Designing a nanobody against a FaeA/PapI family regulator

The target is a FaeA/PapI family transcriptional regulator from Escherichia, possibly one domain of it, and the binder is a 124-residue nanobody.

Target sequence: MKKNHSLIVRFLIAKKNIGVDNVSTREIADSIELTIYQARQQLEYLCQYGVVERISTERGRPTMWRIPC

Starting nanobody: QVQLVESGGGLVQAGGSLRLSCAASRRLSSILLMAWFRQAPGKEREFVAKILMWSDHTTYGDSVKGRFTISRDNAEYLVYLQMDSLKPEDTAVYYCAALSSDSSPPYDGPDYYWGQGTQVTVSS

In silico complex, binder last:
Amino acid sequence: MKKNHSLIVRFLIAKKNIGVDNVSTREIADSIELTIYQARQQLEYLCQYGVVERISTERGRPTMWRIPC
Amino acid sequence: QVQLVESGGGLVQAGGSLRLSCAASRRLSSILLMAWFRQAPGKEREFVAKILMWSDHTTYGDSVKGRFTISRDNAEYLVYLQMDSLKPEDTAVYYCAALSSDSSPPYDGPDYYWGQGTQVTVSS
């Protein structure tokens, strides 16, 4: 539930610290052992509040997410 | 459960400055973001500024950009709103808000916990 919000943010910050700004929904889901559907629900919530940003991608490419710069 | 206490409001002349403070009842590490909103009589609550607690990224409403600064003091677990170049249209009740990483308030609507508000009055 809300515990996953902190895990997602910590994961994205850790990725940013090693030079990876944009992370796919799949990679986030795998990192915290969620389904892609569960991860998307959490990411949409965080995005609604501006905690993470959705990166617009070209058609046919996966949705990416980042910590706002 | 998060409790927020605002302070620093008051009466000030146009062109003046005030600094608002917001103290959270719990560790800031359990809070994803802190924000300031304001509400003038007869108007809807308006976003003023927010800070992401884990990255220190800040965002401002268009009407306050360049005049207001949100910040925090890591040593004291406080969030501030520095308000410079105040105008009469800045007159409002200012509310501190917090989005918790591990709890939600027990009511419908946005997931923010809210402070009780502090009055800022800017006279011309």
């Amino acid at each position: 539930m809300k515990k996953n919000h902190s895990l997602i943010v910590r994961f994205l910050i850790a990725k940013k610290n090693i030079g990876v700004d944009n992370v796919s929904t799949r990679e986030i889901a795998d990192s915290i052992e969620l389904t892609i559907y569960q991860a998307r629900q959490q990411l949409e919530y965080l995005c609604q509040y501006g905690v993470v940003e959705r990166i617009s991608t070209e058609r046919g490419r996966p949705t990416m997410w980042r910590i706002p710069c | 459960q998060v409790q927020l206490v605002e302070s620093g409001g008051g009466l000030v002349q146009a062109g003046g400055s005030l600094r608002l403070s917001c103290a959270a009842s719990r560790r800031l590490s359990s809070i994803l973001l802190m924000a300031w909103f304001r509400q003038a009589p007869g108007k809807e609550r308006e976003f003023v500024a927010k800070i992401l607690m884990w990255s220190d990224h800040t965002t401002y409403g268009d009407s306050v950009k360049g005049r207001f600064t949100i910040s925090r003091d890591n040593a004291e677990y406080l969030v501030y709103l520095q308000m410079d170049s105040l105008k009469p249209e800045d007159t409002a009740v200012y509310y501190c808000a917090a989005l918790s990483s591990d709890s939600s308030p027990p009511y419908d609507g946005p997931d923010y916990y809210w402070g009780q508000g502090t009055q800022v009055t800017v006279s011309s």

The site includes the target's helical residues H5, S6, V9, R10, I13, Y45 and Y49, and its loop residues K2, V51, P68 and C69. The nanobody meets it with its binding loops, CDR1, CDR2 and CDR3. Numbering runs sequentially along each chain, not by an antibody scheme, and residues belong to the binder unless marked as the target's.

All structures and binding outcomes here are computed, not measured in a lab. Each trial modifies the best design so far, and its changes carry forward only if predicted binding improves.

Trial 1. After D56->N, how well does this binder bind?

Prediction: Probably less well than before. This CDR2 change removes a negative charge while keeping nearly the same shape. Neither residue touches the target consistently, so the contacts do not explain the loss.

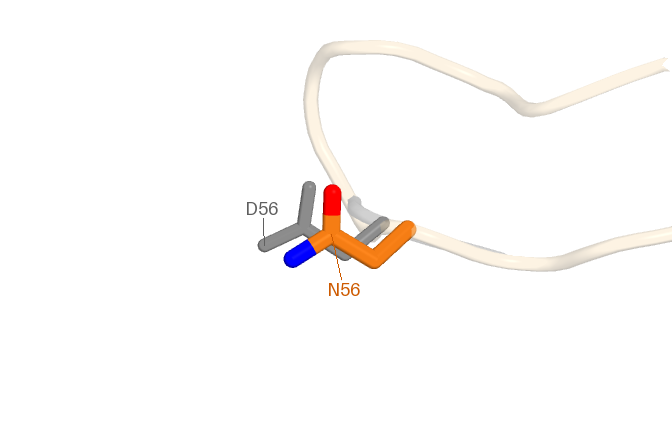
D56->N, with the old side chain gray and the new one orange; target residues, blue in close-ups, are too distant to be drawn here. Only one of the repeated predictions is pictured each time, with dashes for its possible hydrogen bonds; the text follows the consensus of the predictions, so the two can differ.

Trial 2. What happens to binding if we go with H57->Y, P110->D and D111->P?

Prediction: Binding is expected to weaken. In CDR2, Y57 still rests against target P68 and C69 but loses histidine's hydrogen bond to the latter's backbone. In CDR3, D110 makes no lasting contact. P111 stays against target Y49 but gives up aspartate's salt bridge to target K2 and hydrogen bonds to target Y45 and Y49. The lost polar contacts may account for the decline.

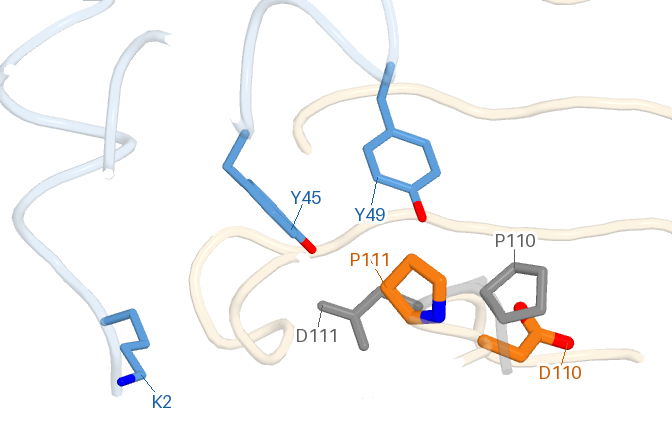
D111->P and P110->D, with target K2, Y45 and Y49.

Trial 3. Do L32->S, K50->R and S100->Y reduce the binder's affinity for the target?

Prediction: Yes, predicted affinity falls sharply, and the variant cannot be placed reliably on the target. Beforehand, L32 in CDR1 grazes a largely hydrophobic patch, K50 in CDR2 hydrogen-bonds to the backbone of target Y49, and the S100 backbone in CDR3 bonds to target K2. Any of the changes could be responsible.

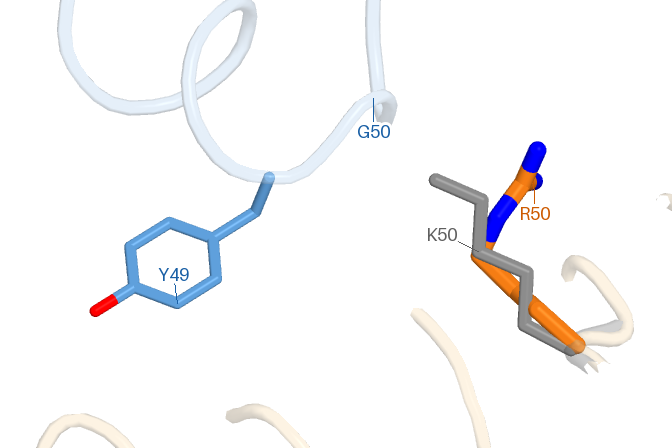
K50->R overlaid on the earlier pose, with target Y49 and G50.

Trial 4. Would you estimate that D111->F improves, impairs or maintains binding?

Prediction: It likely impairs binding severely, and no dependable bound structure emerges. Phenylalanine is bulky and nonpolar, unable to reproduce aspartate's salt bridge to target K2 or its hydrogen bond to target Y45. This suggests that a small polar group suits the position better than a ring, despite the aromatic neighbours.

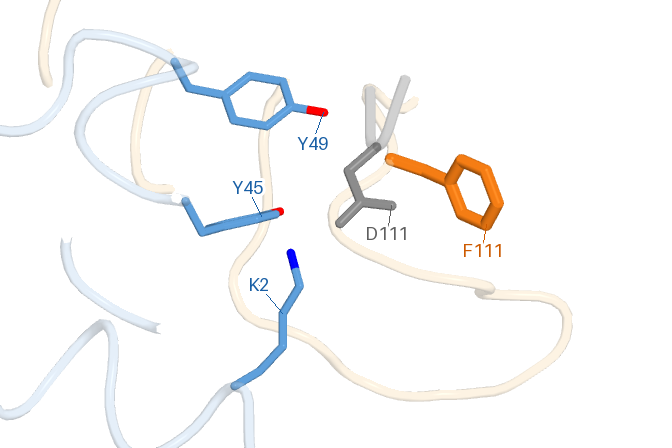
D111->F overlaid on the earlier pose, with target K2, Y45 and Y49.

Trial 5. Should the variant with L32->Y, L33->N and D111->F be considered a downgrade from the best design so far?

Prediction: Yes, a large predicted downgrade, with the binding geometry left uncertain. The CDR1 changes enlarge L32 and put a polar amide where L33 lies against target Y49. Since D111->F is very damaging alone, their own effect cannot be judged.

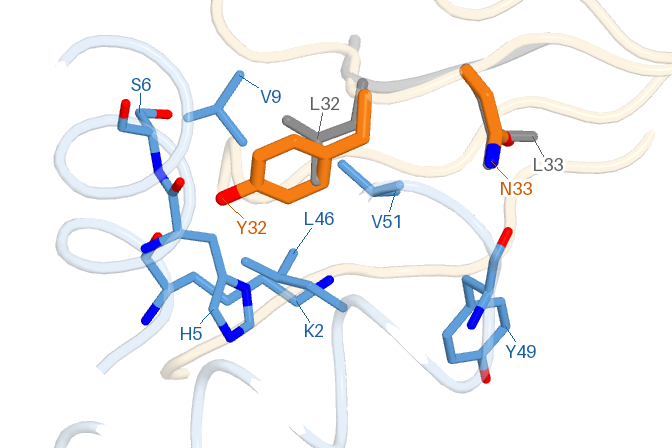
L32->Y and L33->N overlaid on the earlier pose, with target H5, V9, L46, Y49 and V51.

Trial 6. After K50->H, S103->P and Y112->S, how well does this binder bind?

Prediction: Probably far less well, with no trustworthy placement. Histidine may be too short for lysine's bond to the backbone of target Y49, and serine lacks the ring that Y112 in CDR3 sets against that tyrosine. Proline also constrains CDR3 where S103 brushes target K2. These effects cannot be separated.

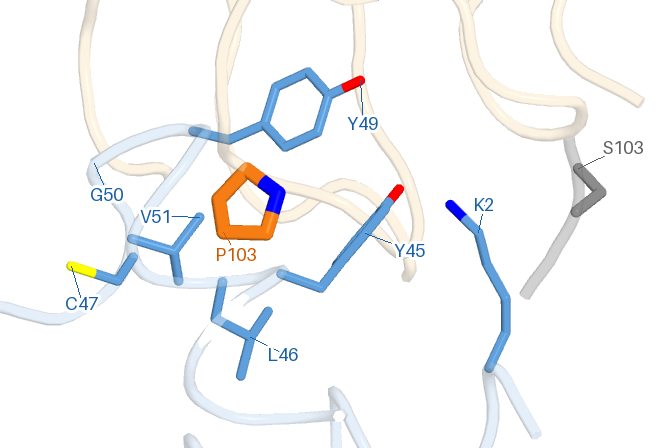
S103->P overlaid on the earlier pose, with target K2, Y45 and Y49.

Trial 7. What happens to binding if we go with M53->I, S101->A and S104->G?

Prediction: It is expected to improve, and these changes carry forward. Position 53 in CDR2 has no stable contact either way. In CDR3, A101 trades serine's hydrogen bond to target S6 for packing against target K3 and a backbone bond to target H5. The light contact at 104 moves from target K2 to target H5 and Y45.

Elsewhere, L32, L52 and L99 gain packing against target H5, G50 and Y45, respectively. The bonds to target K2 disappear, including D111's salt bridge, as does D111's packing against target Y45. Smaller side chains may let CDR3 settle differently, though no single change can take the credit.

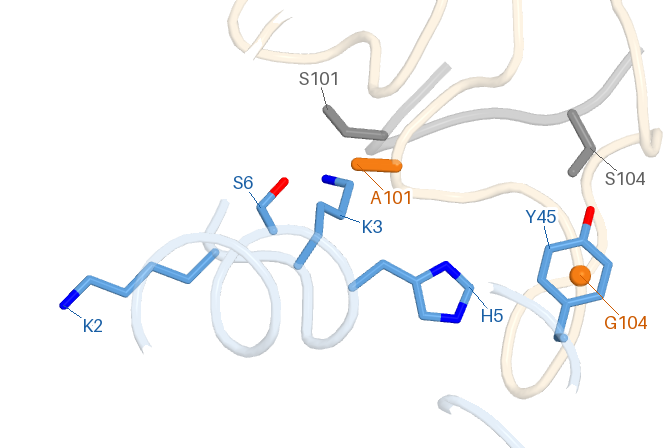
S101->A and S104->G, with target K2, K3, H5, S6 and Y45.

Trial 8. Does D111->E reduce the binder's affinity for the target?

Prediction: Yes, computed affinity drops steeply. D111 hydrogen-bonds to target Y45 and Y49, whereas E111 only skims the latter. The binder shifts, gaining contacts through A101 and P110 but losing the leucine packing just acquired. The charge is unchanged, so the extra length is the likely problem.

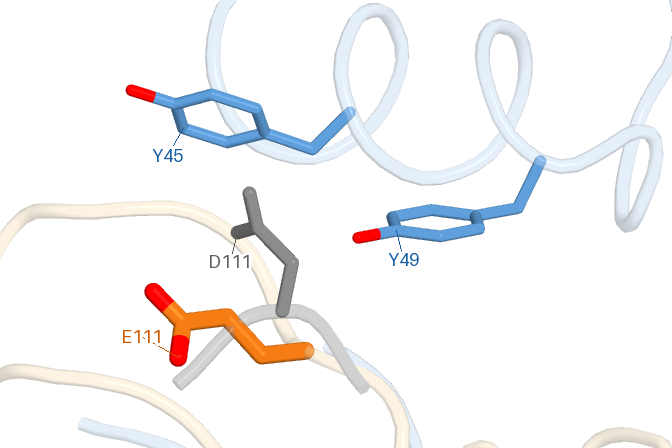
D111->E, with target Y45 and Y49.

Trial 9. Would you estimate that S29->L, P105->S and D111->A improve, impair or maintain binding?

Prediction: They likely impair it greatly, leaving no convincing complex. S29 in CDR1 has no regular contact to lose. P105 in CDR3, however, nestles against target Q41 and Y45, and serine may loosen that fit. Alanine cannot supply D111's side-chain hydrogen bonds to the target tyrosines.

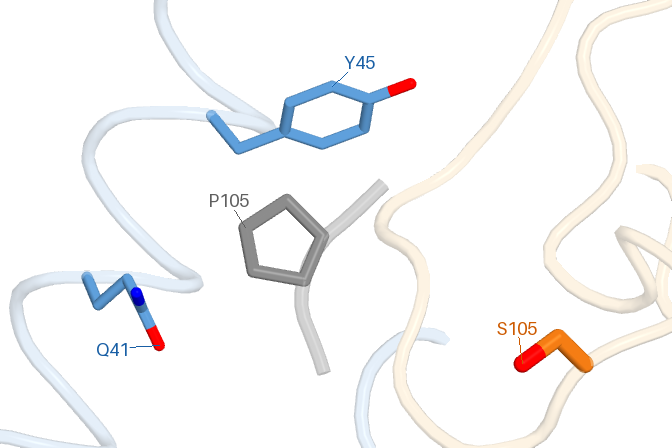
P105->S overlaid on the earlier pose, with target Q41 and Y45.

Trial 10. Is the variant with L33->M, S103->D and G104->S a downgrade from the best design so far?

Prediction: Yes, a predicted downgrade. M33 only grazes target Y49, where leucine sits snugly. D103 and S104 brush target K2, and the backbone bonds from positions 101 and 103 to target H5 vanish. L32 and L99 also lose packing, although D111 gains contacts. Restoring serine at 104 may undo a loop shape that glycine permits.

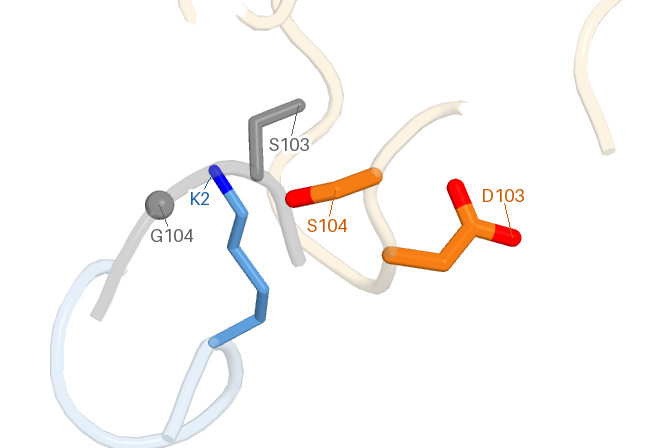
S103->D and G104->S, with target K2 and the old binder overlaid on the new pose.

Trial 11. After L99->I, A101->S and S103->R, how well does this binder bind?

Prediction: Probably less well than before. These CDR3 positions keep most contacts: I99 meets target Y45 and Y49, and the backbones of S101 and R103 bond to target H5. But position 101 leaves target K3, L33 loses its packing against target Y49, and H57 loses its bond to target C69. P105's backbone bond switches from target H5 to target Q42. Small, scattered losses may outweigh the gains.

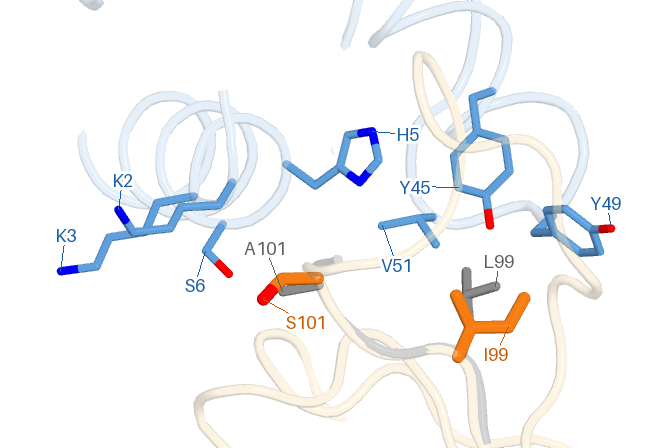
A101->S and L99->I, with target K3, H5, Y45 and Y49.

Trial 12. What happens to binding if we go with W54->Q, P105->Y and P106->F?

Prediction: Modelled binding gets much weaker, and the binder's position is unresolved. Glutamine removes the CDR2 ring that covers target V9, R10 and I13. Bulky aromatics replace the CDR3 prolines lying against target Q41, Q42 and Y45. Lost packing and an altered loop shape are both plausible causes.

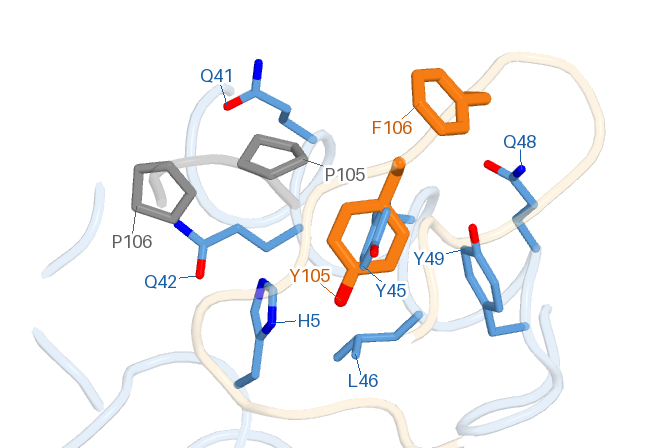
P105->Y and P106->F overlaid on the earlier pose, with target H5, Q41, Q42 and Y45.

Trial 13. Do S55->L, A101->H and D111->I reduce the binder's affinity for the target?

Prediction: Yes, predicted affinity decreases greatly, with no reliable bound arrangement. S55 in CDR2 only brushes target I67, while histidine at 101 may crowd target K3 and H5. Isoleucine removes D111's hydrogen-bonding group, a likely contributor given the earlier single changes there.

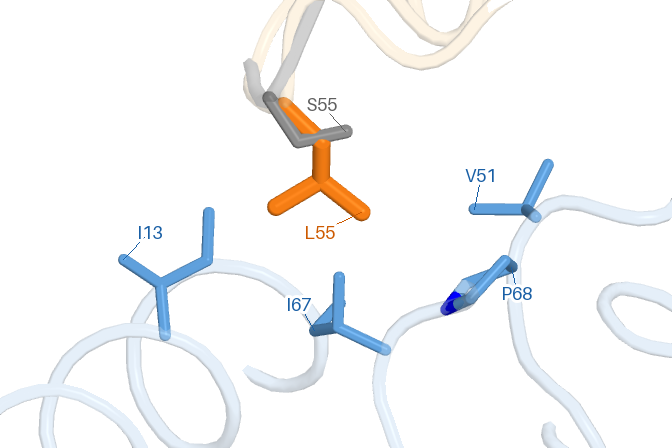
S55->L overlaid on the earlier pose, with target I13, V51, I67 and P68.

Trial 14. Would you estimate that P105->R, Y107->P and D111->P improve, impair or maintain binding?

Prediction: They likely impair it severely, and the new contacts cannot be assigned. Beforehand, Y107 in CDR3 leans on target H5 and bonds to the backbone of target N4, while P105 and D111 both engage target Y45. Replacing these side chains and relocating prolines probably disturbs both contacts and loop shape.

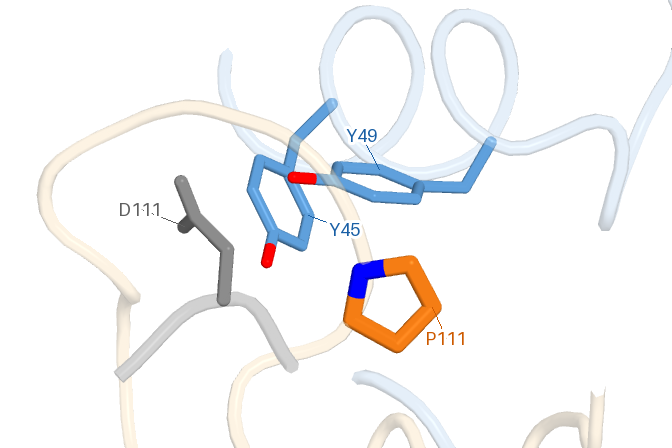
D111->P overlaid on the earlier pose, with target Y45 and Y49.

Trial 15. Should the variant with L52->V, L99->V and P106->F count as a downgrade?

Prediction: Yes, a major predicted downgrade, without a credible bound structure. L52 in CDR2 reaches target G50, V51 and P68, and L99 reaches target Y45 and Y49. Valine remains hydrophobic but may be too short. Alternatively, phenylalanine may fit poorly where P106 meets target Q42.

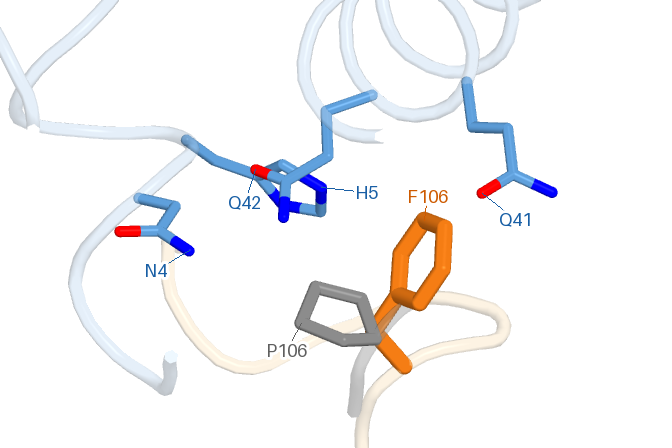
P106->F, with target N4, H5, Q41 and Q42.

Trial 16. After W54->Y, how well does this binder bind?

Prediction: Probably better than before, and the change carries forward. Tyrosine keeps tryptophan's packing against target V9 and I13, though not target R10, and Y107 gains contact with target K3. A smaller ring seems sufficient for this hydrophobic patch and may let the binder seat more comfortably.

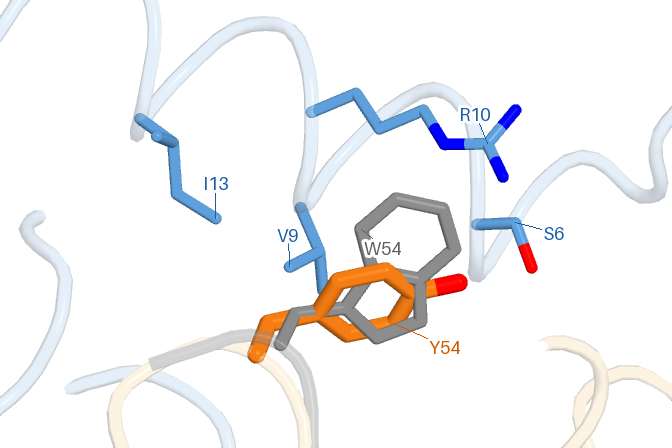
W54->Y, with target S6, V9, R10 and I13.

Trial 17. What happens to binding if we go with I31->F, S55->T and D108->G?

Prediction: It is expected to improve, and these changes are kept. Where serine only brushes target I67, T55 rests against target I13, plausibly helped by its extra methyl group, while Y54 leaves that residue. L32 gains packing against target L46, and D102 bonds to the backbone of target H5 and S6. A101 loses its contact with target K3, and S103 its bond to target H5. Positions 31 in CDR1 and 108 in CDR3 make no lasting contact before or after, but could contribute indirectly.

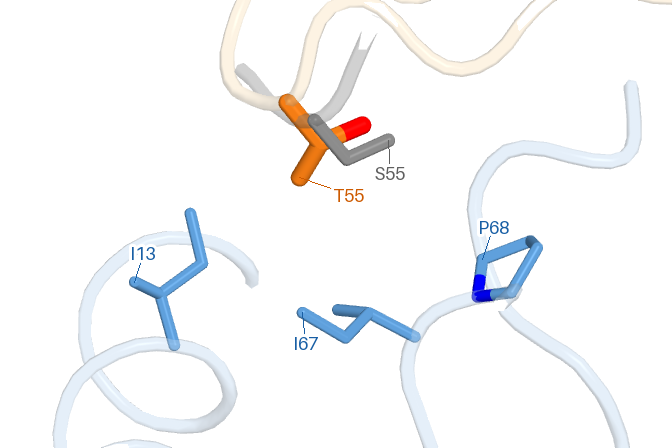
S55->T, with target I13, I67 and P68.

The best design overall carries I31->F, M53->I, W54->Y, S55->T, S101->A, S104->G and D108->G, and is predicted to bind far better than the start, with a confidently modelled interface.

Final nanobody: QVQLVESGGGLVQAGGSLRLSCAASRRLSSFLLMAWFRQAPGKEREFVAKILIYTDHTTYGDSVKGRFTISRDNAEYLVYLQMDSLKPEDTAVYYCAALSADSGPPYGGPDYYWGQGTQVTVSS

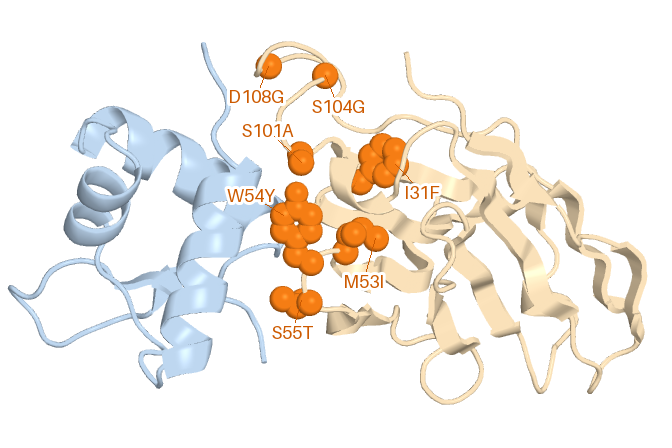
The whole final complex, with the target pale blue, the binder pale orange and side chains that differ from the start as orange spheres.

The predictions favor a binder that surrounds target Y45 and Y49. The clearest preference is aspartate at 111, short and able to hydrogen-bond to both. L99 and Y112 add packing, and K50 bonds to the backbone of target Y49. Along target V9, R10 and I13, the predictions favor tyrosine over tryptophan at 54, with threonine at 55. L32, L52 and H57 together cover target L46, V51, P68 and C69, while A101, D102, P105 and Y107 hold the target's N-terminal stretch, apparently helped by small residues at 101 and 104.

The predictions argue against replacing D111, even with glutamate, and against asparagine at 56. They also disfavor shortening the interface leucines or replacing K50, P105 or P106, though that advice, like the preferences at 55, 101 and 104, rests on changes tested only in combination.